The target was a pyridoxal phosphate-dependent transferase from Penicillium, possibly a single domain of it: MTSSTKRFELFATMLEDQEFIRTFLKKSHSLLLRNRLLAEELLKQAGISFYDKGNAGFFIWIDLSPHLRSEDTQRDAWAAERLLSARFAQAGVIMSTGEQYRALEPGKFRIIFSVGEETLREGIRRFVQCAQM

The starting binder was a nanobody, numbered sequentially along its chain: QVQLQESGGGLVQPGGSLRLSCAASGLISSSDLMSWYRQAPGKERELVATTLSKYGYTQYADSVKGRFTISRDNAKNTVSLQMNSLKPEDTAVYYCNLYTVKRGRAYEYWGQGTQVTVSS

Folding the sequences together gives this model.
Amino acid sequence: MTSSTKRFELFATMLEDQEFIRTFLKKSHSLLLRNRLLAEELLKQAGISFYDKGNAGFFIWIDLSPHLRSEDTQRDAWAAERLLSARFAQAGVIMSTGEQYRALEPGKFRIIFSVGEETLREGIRRFVQCAQM
Amino acid sequence: QVQLQESGGGLVQPGGSLRLSCAASGLISSSDLMSWYRQAPGKERELVATTLSKYGYTQYADSVKGRFTISRDNAKNTVSLQMNSLKPEDTAVYYCNLYTVKRGRAYEYWGQGTQVTVSS
Repeated sequence: MTSSTKRFELFATMLEDQEFIRTFLKKSHSLLLRNRLLAEELLKQAGISFYDKGNAGFFIWIDLSPHLRSEDTQRDAWAAERLLSARFAQAGVIMSTGEQYRALEPGKFRIIFSVGEETLREGIRRFVQCAQM
Repeated sequence: QVQLQESGGGLVQPGGSLRLSCAASGLISSSDLMSWYRQAPGKERELVATTLSKYGYTQYADSVKGRFTISRDNAKNTVSLQMNSLKPEDTAVYYCNLYTVKRGRAYEYWGQGTQVTVSS
């Protein structure tokens, strides 16, 4: 049985909703840039590597390969990524994986920062806590 | 703590030019988002131009594209707005804005504003 509905309603923070993203971008590119800067700072504070050479898109690719468990990586590094993704989902955080986007190496995840600031802060705080367990 | 001070406003005829400047009292990082806003009487404040050096990003309101240019001088800790081909519709108080994130906190700073009046 999934954890309580309360967890998903309260702590699900990364959205894959294409319509919501489109609507948010129509409102303000300045707000999008502000959220990107906040997300990058929170990632830096947590020691999470990310790709910061892109343009001002609406997502960031992060590298969680250092957080793949070593025993899982020795058997199947892509399975290790899937297991980490499952841990995030159990904590109410859903992020697209690099495997879904045919990344060359496991451990890449996609963060969407075109959400409300409170949601962004909570989502990042939670997945970082989960990744560091 | 950053203080912002605008200058360069004034009265100008339609078709004329003005250059606004915003001096910051503290160091401005390439990761700081610098913007110009304006507010005409009875209107809501609106974004005019924004720049973020880290990504080489610059954006303008549609109403000023091709006429206004935002630029930064990191050595002087200033951001400027070159305003060409001015129209009566550009009449407003212009505000400098700095958005920065440090130690996980977002900070926003506003200048006092400088009046631009475009009148025949």

All structures, and every gain or loss of binding, were computed rather than measured.

## Variant 1: positions 55 and 97

The predicted verdict on Y55K/N97Q was much weaker binding, and the starting nanobody remained the best design so far. Its Tyr55, in CDR2, had hydrogen-bonded to target Arg36 and Glu40 while lying against them and Asp52. Its Asn97, in CDR3, had hydrogen-bonded to target Arg34. The variant could not be placed reliably on the target, so its contacts were unknown. Losing the aromatic ring or lengthening the amide side chain could each have disturbed a close fit.

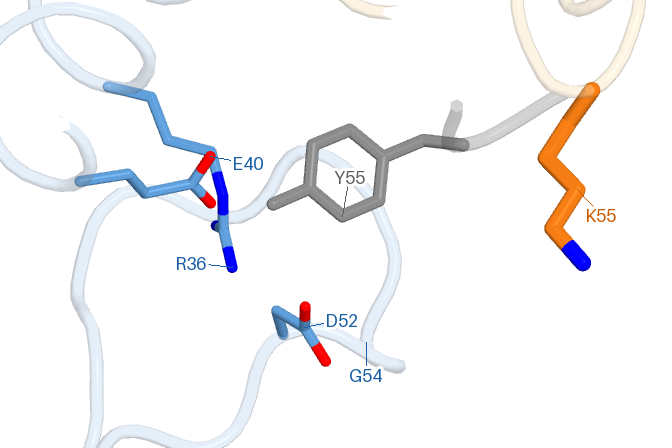
Y55K laid onto the earlier pose near target Arg36, Glu40 and Asp52, with the old side chain gray, the new one orange and target residues blue. Only one of the repeated predictions is pictured each time, with dashes for its possible hydrogen bonds; the discussion ignores those that don't recur across predictions.

## Variant 2: positions 33 and 52

With L33R/L52R, predicted affinity fell sharply, and the variant was set aside. Binder Leu33, in CDR1, had rested on the target's own Leu33, and binder Leu52, in CDR2, on target Leu37. No dependable pose emerged for the arginines. They probably suited this helix poorly, bringing positive charge to a hydrophobic patch flanked by target Arg34 and Arg36.

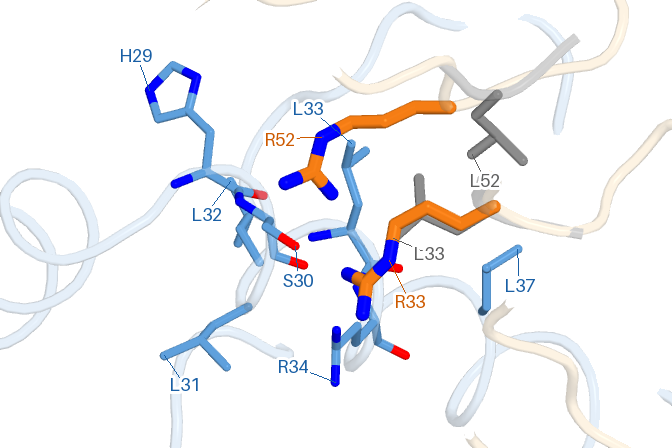
L33R and L52R laid onto the earlier pose near target Leu33, Arg34 and Leu37.

## Variant 3: positions 52 and 103

L52W/R103G was predicted to make the binder more potent, and this variant became the best design so far. Where binder Leu52 had reached only target Leu37, Trp52 spread across Leu33, Arg36, Leu37 and Glu40. A broad indole ring can cover both leucines and the aliphatic stems of charged residues, which plausibly explained the gain, although the substitution was not tested alone. Binder Leu33 also picked up target Arg34 and Leu37.

In CDR3, Gly103 only grazed target Gln45, and the backbone hydrogen bonds from binder positions 103 and 104 to target Glu41 disappeared. Binder Tyr55 also stopped leaning on target Arg36.

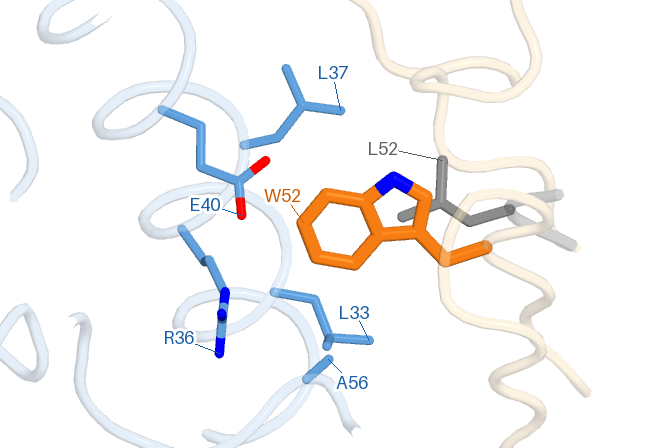
L52W beside target Leu33, Arg36, Leu37 and Glu40.

## Variant 4: positions 33 and 59

Given L33Y/Q59E, modelled binding dropped steeply, so variant 3 stayed in place. Binder Leu33 had been nestled against target Leu33, Arg34 and Leu37, while Gln59, in CDR2, had hydrogen-bonded to target His29. The new complex was too uncertain to interpret. Tyrosine may have been too bulky for the space, or glutamate a poorer partner for the histidine.

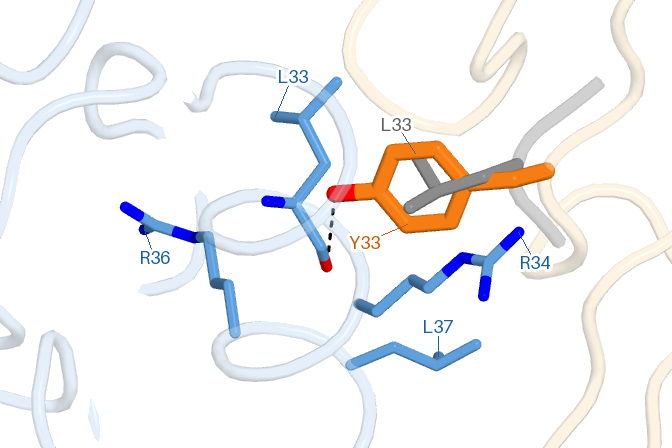
L33Y with target Leu33, Arg34 and Leu37.

## Variant 5: positions 52 and 103

For W52V/G103T, the computed verdict was far poorer binding, and neither substitution was kept. No trustworthy binding mode was found. Valine is too short to span the surface from target Leu33 to Glu40 as binder Trp52 had, which offered the simplest explanation. Binder Gly103 had made little contact, though threonine could have restricted the shape of its loop.

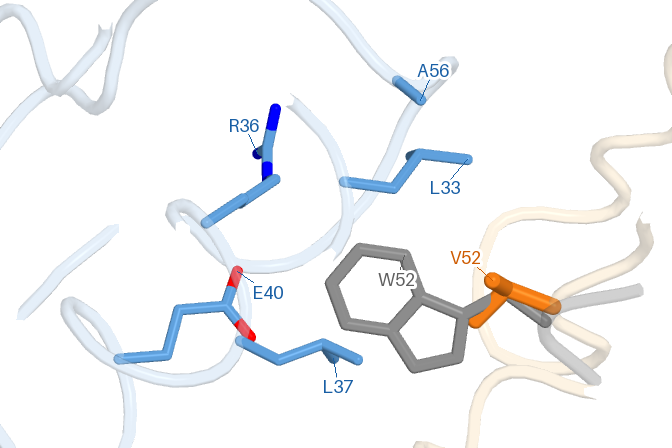
W52V facing target Leu33, Arg36, Leu37 and Glu40.

## Variant 6: positions 52, 55, 99 and 104

Where W52N/Y55R/Y99F/G104F was introduced, expected affinity slipped a long way, leaving variant 3 ahead. Binder Trp52 had covered the target helix, and Tyr55 had hydrogen-bonded to target Glu40. In CDR3, Tyr99 had lain against target Arg34, and the Gly104 backbone had bonded to target Arg121. The variant had no reliable pose. Trading both CDR2 rings for polar side chains was a likely cost, but the four effects could not be separated.

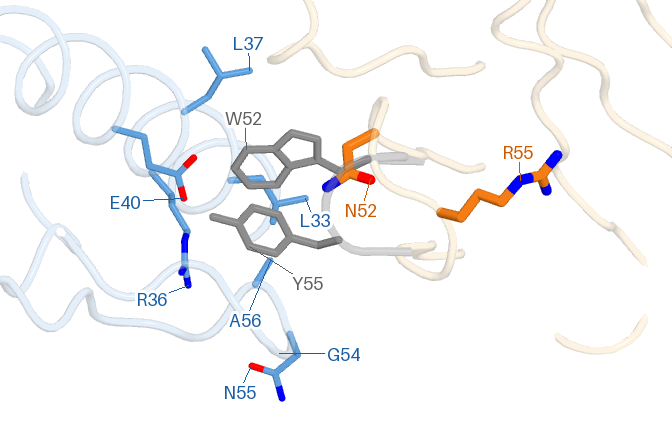
W52N and Y55R laid onto the earlier pose near target Leu33, Arg36, Leu37 and Glu40.

## Variant 7: positions 31, 32 and 33

S31P/D32Q/L33I rendered the binder more potent in the prediction, and all three CDR1 substitutions were carried forward. Binder Ser31 had only brushed target Leu37, Glu41 and Lys44, whereas Pro31 settled against Glu41. Gln32, like the aspartate before it, hardly reached target Leu37. Ile33 kept the contacts with target Leu33 and Leu37 but not Arg34.

Proline may have steadied the loop while adding a little contact surface. Removing the aspartate's charge near an acidic stretch of the target could also have helped.

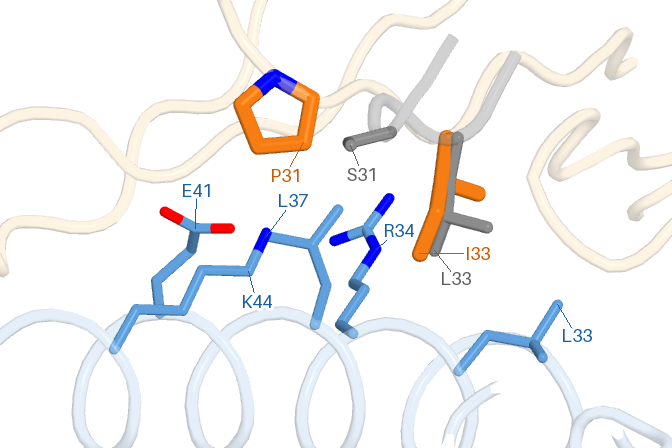
S31P and L33I with target Leu33, Arg34, Leu37 and Glu41.

## Variant 8: positions 55, 57 and 101

Predicted binding fell markedly with Y55F/Y57L/V101I, and variant 7 remained the best design so far. Lacking a hydroxyl, binder Phe55 lost the hydrogen bond to target Glu40 and lay against Asp52 and Lys53 instead. Leu57 made only slight contact with target Leu33, on which Tyr57 had rested, although binder Gln59 now reached that residue. In CDR3, Ile101 met the same target residues as valine had: Leu37, Leu38 and Glu41. The clearest losses were therefore in CDR2, and the missing hydrogen bond was a plausible cause.

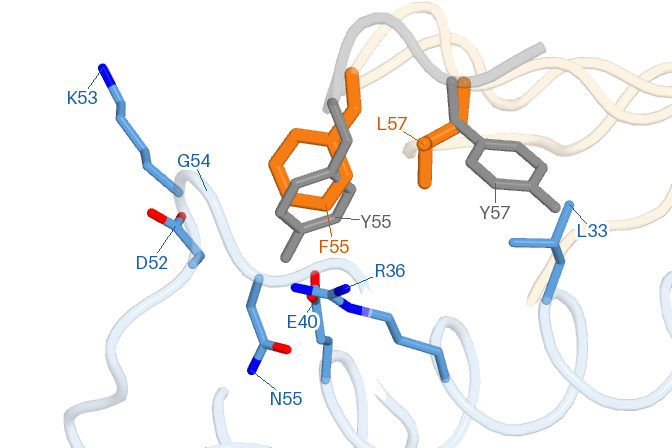
Y55F and Y57L with target Leu33, Glu40, Asp52 and Lys53.

## Variant 9: positions 50, 57, 104 and 105

The modelled verdict on T50K/Y57V/G104L/R105K was considerably worse binding, and the variant was dropped despite making new contacts. In CDR2, Lys50 lay on target Leu33, which threonine had only skimmed, and hydrogen-bonded to the backbone of Ser30. Val57 still touched target Leu33. In CDR3, Leu104 added target Leu42 and Gln45 while keeping its backbone bond to Arg121, and position 105 stayed peripheral.

However, binder Lys50 also placed a positive charge close to target Arg34. That repulsion may have outweighed the added contacts.

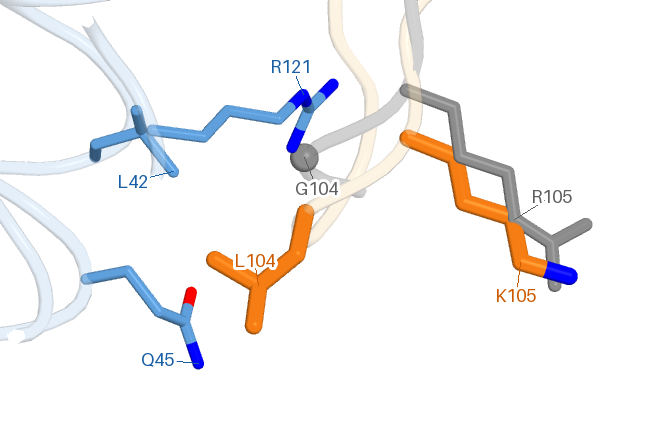
G104L and R105K near target Leu42, Gln45 and Arg121.

## Variant 10: positions 50, 52 and 108

With T50K/W52I/E108F, computed affinity declined heavily, so variant 7 was retained. The position of the binder could not be established. The substitutions removed the broad ring of Trp52 and the salt bridge from Glu108, in CDR3, to target Arg34. They also restored the lysine that had approached that arginine in variant 9. Any of these could have hurt.

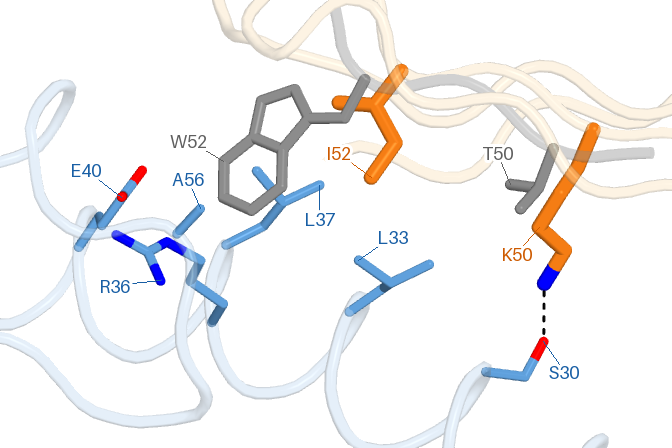
T50K and W52I near target Ser30, Leu33, Arg36, Leu37 and Glu40.

## Variant 11: positions 31 and 54

P31L/K54Q was predicted to leave the binder much less potent and was not adopted. Binder Pro31 had touched target Glu41. Lys54, in CDR2, had formed salt bridges with target Glu40 and Asp52, despite the nearby positive charge of Lys44. No credible pose was obtained, but neutral glutamine cannot form salt bridges, and leucine lacks proline's backbone constraint.

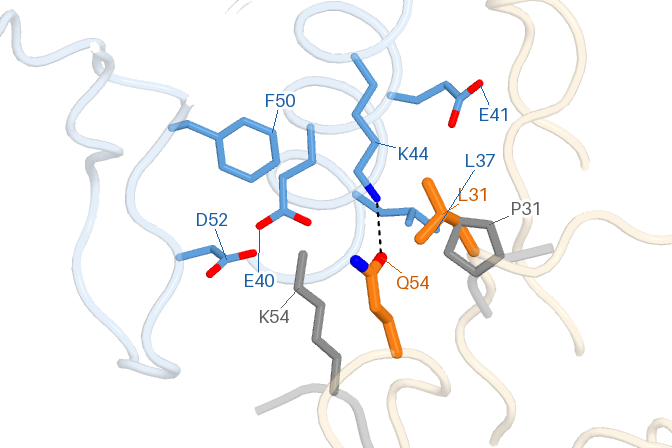
P31L and K54Q near target Glu40, Glu41, Lys44 and Asp52.

## Variant 12: positions 56, 57, 99 and 106

Given G56N/Y57D/Y99F/A106I, predicted binding rose, and this variant became the best design so far. In CDR3, Ala106 had been at the fringe of target Glu117 and Arg121, whereas Ile106 reached Leu38. Phe99 kept the tyrosine's contacts with target Arg34 and Leu37, suggesting that this hydroxyl was dispensable. In CDR2, Asp57 still touched target Leu33, position 56 again had no lasting contact, and Tyr55 gained target Asn55.

The new hydrophobic pairing with target Leu38 was an attractive explanation, but the gain belonged to the four substitutions together.

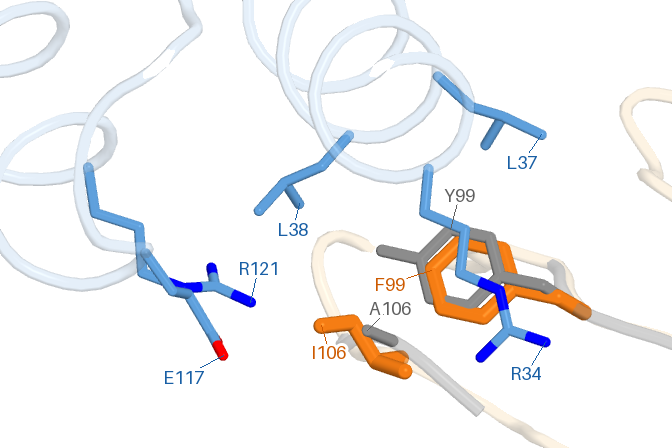
Y99F and A106I with target Arg34, Leu37, Leu38, Glu117 and Arg121.

## Variant 13: positions 55 and 106

For Y55F/I106V, the predicted verdict was substantially weaker binding, and variant 12 stood. Binder Tyr55 had been hydrogen-bonding to target Arg36 and Glu40. Phe55 lost both bonds, along with contact to target Asn55 and Ala56, and lay against Arg36, Asp52 and Lys53. The smaller Val106 still reached target Leu38. Together with variant 8, this suggested that the Tyr55 hydroxyl anchored its ring in a polar site.

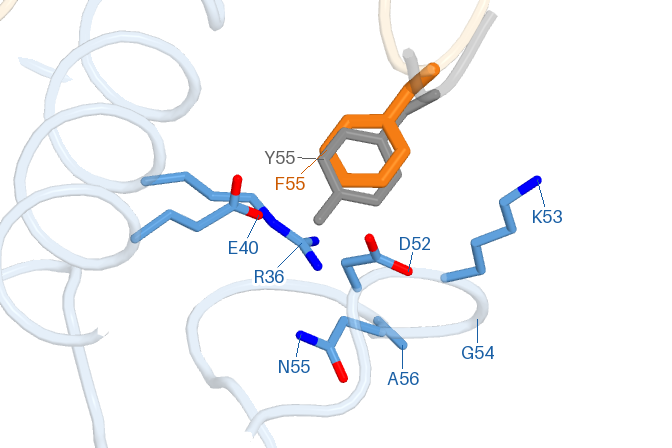
Y55F among target Arg36, Glu40, Asp52 and Lys53.

## Variant 14: positions 31, 33, 52 and 99

When P31S/I33L/W52L/F99Y restored four starting residues, modelled affinity slid far below that of variant 12, and the reversions were discarded. Binder Ser31 lost target Glu41 and only grazed Leu37. Binder Leu33 lost the Leu37 contact that isoleucine had made, and Leu52 gave up target Arg36 and Glu40. Tyr99 matched the contacts of phenylalanine.

Binder Tyr55 also lost target Ala56, while Gly103 gained a backbone bond to target Glu41. That bond apparently could not make up for thinner coverage of the helix.

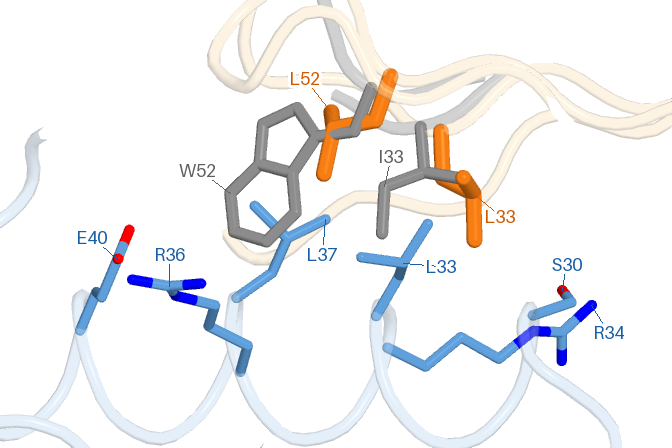
I33L and W52L with target Leu33, Arg34, Arg36, Leu37 and Glu40.

## Variant 15: positions 33 and 99

I33P/F99L made the binder far less potent by prediction and was not carried forward. Binder Pro33 kept target Leu33 and Leu37 but lost Arg34, which Ile33 had touched in variant 12. Leu99 held on to Arg34 but exchanged target Leu37 for Leu33.

The whole binder shifted. Its framework Leu47 met target His29 and its Ile106 met Leu37, but Pro31 lost its contacts, and framework Tyr37 lost its hydrogen bond to target Arg34. Shape, as well as hydrophobicity, seemed to matter at these central positions.

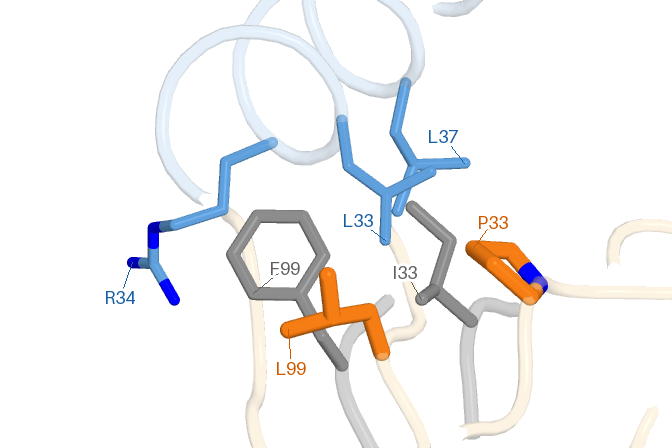
I33P and F99L with target Leu33, Arg34 and Leu37.

## Variant 16: positions 97, 99, 100 and 106

Expected binding dropped greatly with N97G/F99Y/T100L/I106V, leaving the best design so far unchanged. The modelling gave no convincing pose. Glycine removed the binder Asn97 side chain that had hydrogen-bonded to target Arg34, a plausible cost. Tyr99 and Val106 had each kept their target contacts in earlier variants, and Thr100 had scarcely met target Leu37, although any of these CDR3 substitutions might have contributed.

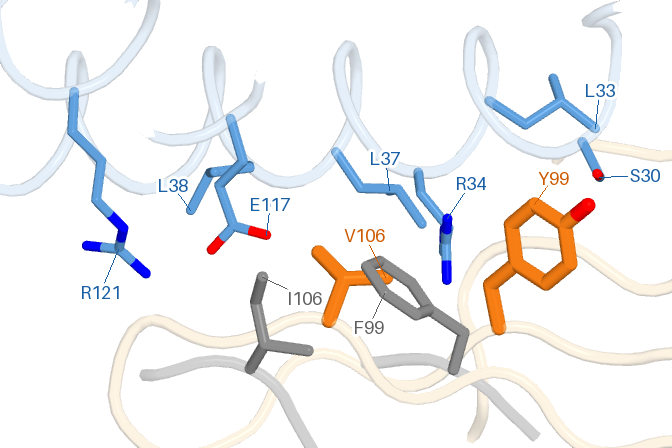
F99Y and I106V near target Arg34, Leu37 and Leu38.

## Variant 17: positions 106 and 108

The computed verdict on I106E/E108R was a large loss of binding, so variant 12 was kept. Binder Glu106 gave up the hydrophobic contact with target Leu38 and sat near the negative Glu117. Arg108 replaced the salt bridge to target Arg34 with a pair of positive charges. Across the interface, binder Tyr55 lost its bond to target Arg36 and its contacts with Asn55 and Ala56. Repulsion at both substituted sites was the likely explanation.

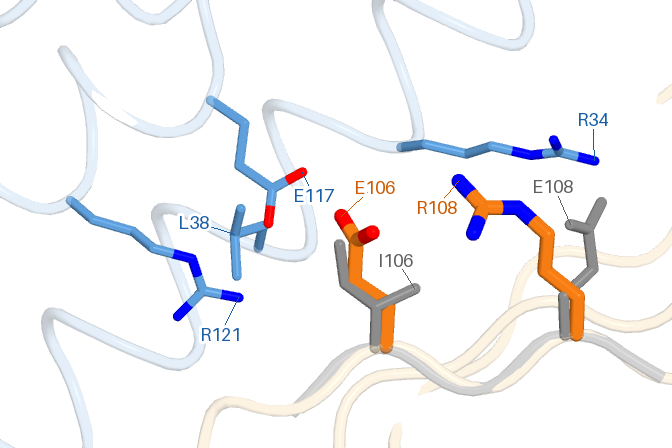
I106E and E108R near target Arg34, Leu38 and Glu117.

## Variant 18: positions 32, 57 and 97

With Q32N/D57G/N97Y, predicted affinity sank well below that of the best design so far, and the variant was rejected. Binder Asn32 remained marginal, Gly57 lost the contact with target Leu33, and Tyr97 still hydrogen-bonded to target Arg34.

Elsewhere, binder Tyr37 lost its bond to Arg34, Trp52 lost target Leu37, and Pro31 lost target Glu41. Binder Tyr55 gained contacts along the target loop from Asp52 to Gly54, including a backbone hydrogen bond. The bulkier Tyr97 may have preserved its own bond while unsettling others.

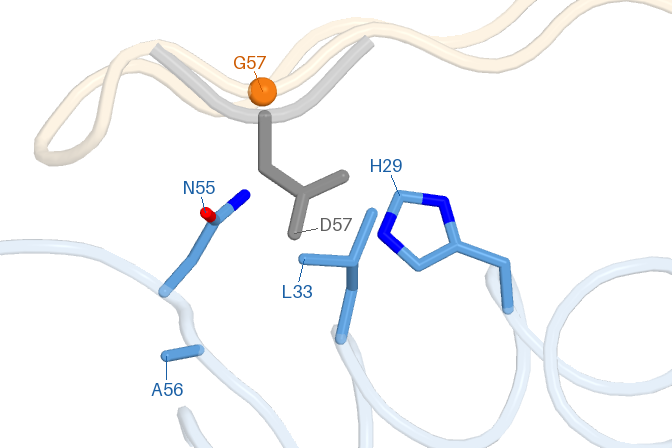
D57G near target His29, Leu33, Asn55 and Ala56.

## What the predictions favored

The best design overall was variant 12, which carried S31P/D32Q/L33I/L52W/G56N/Y57D/Y99F/R103G/A106I: QVQLQESGGGLVQPGGSLRLSCAASGLISSPQIMSWYRQAPGKERELVATTWSKYNDTQYADSVKGRFTISRDNAKNTVSLQMNSLKPEDTAVYYCNLFTVKGGRIYEYWGQGTQVTVSS

It was predicted to bind far better than the starting nanobody, with moderate confidence in the modelled interface.

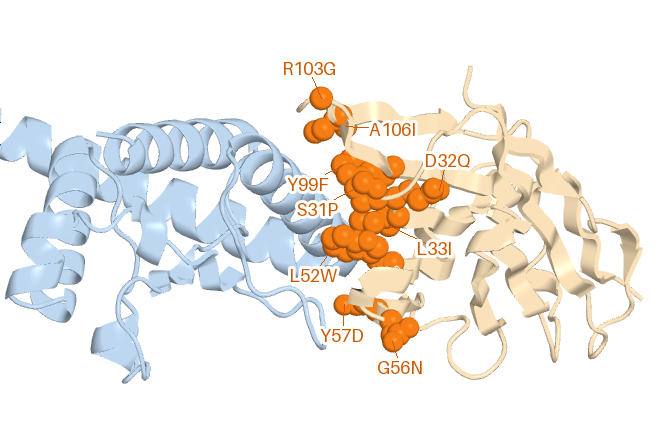
The final complex, with the target pale blue, the binder pale orange and side chains that differ from the start shown as orange spheres.

Because substitutions always came in groups, the preferences at single positions were inferences. The predictions favored close hydrophobic coverage of target Leu33, Leu37 and Leu38. The binder supplied it with a broad Trp52, an aromatic Phe99 and branched side chains at Ile33, Val101 and Ile106, with Pro31 at the edge.

Around that patch, the predictions favored matched polar partners. Target Arg34 took a salt bridge from binder Glu108 and hydrogen bonds from Tyr37 and a compact Asn97. Target Glu40 and Asp52 paired with the positive binder Lys54, while target Arg36 and Glu40 suited the hydroxyl of Tyr55.

The changes to avoid, by these predictions, were shrinking binder Trp52, removing the Tyr55 hydroxyl or the Lys54 charge, and putting arginine, tyrosine or proline at binder position 33. Positive charge near target Arg34 and negative charge near target Glu117 were also disfavored, and extra contacts did not rescue variants that disturbed the network around Arg34.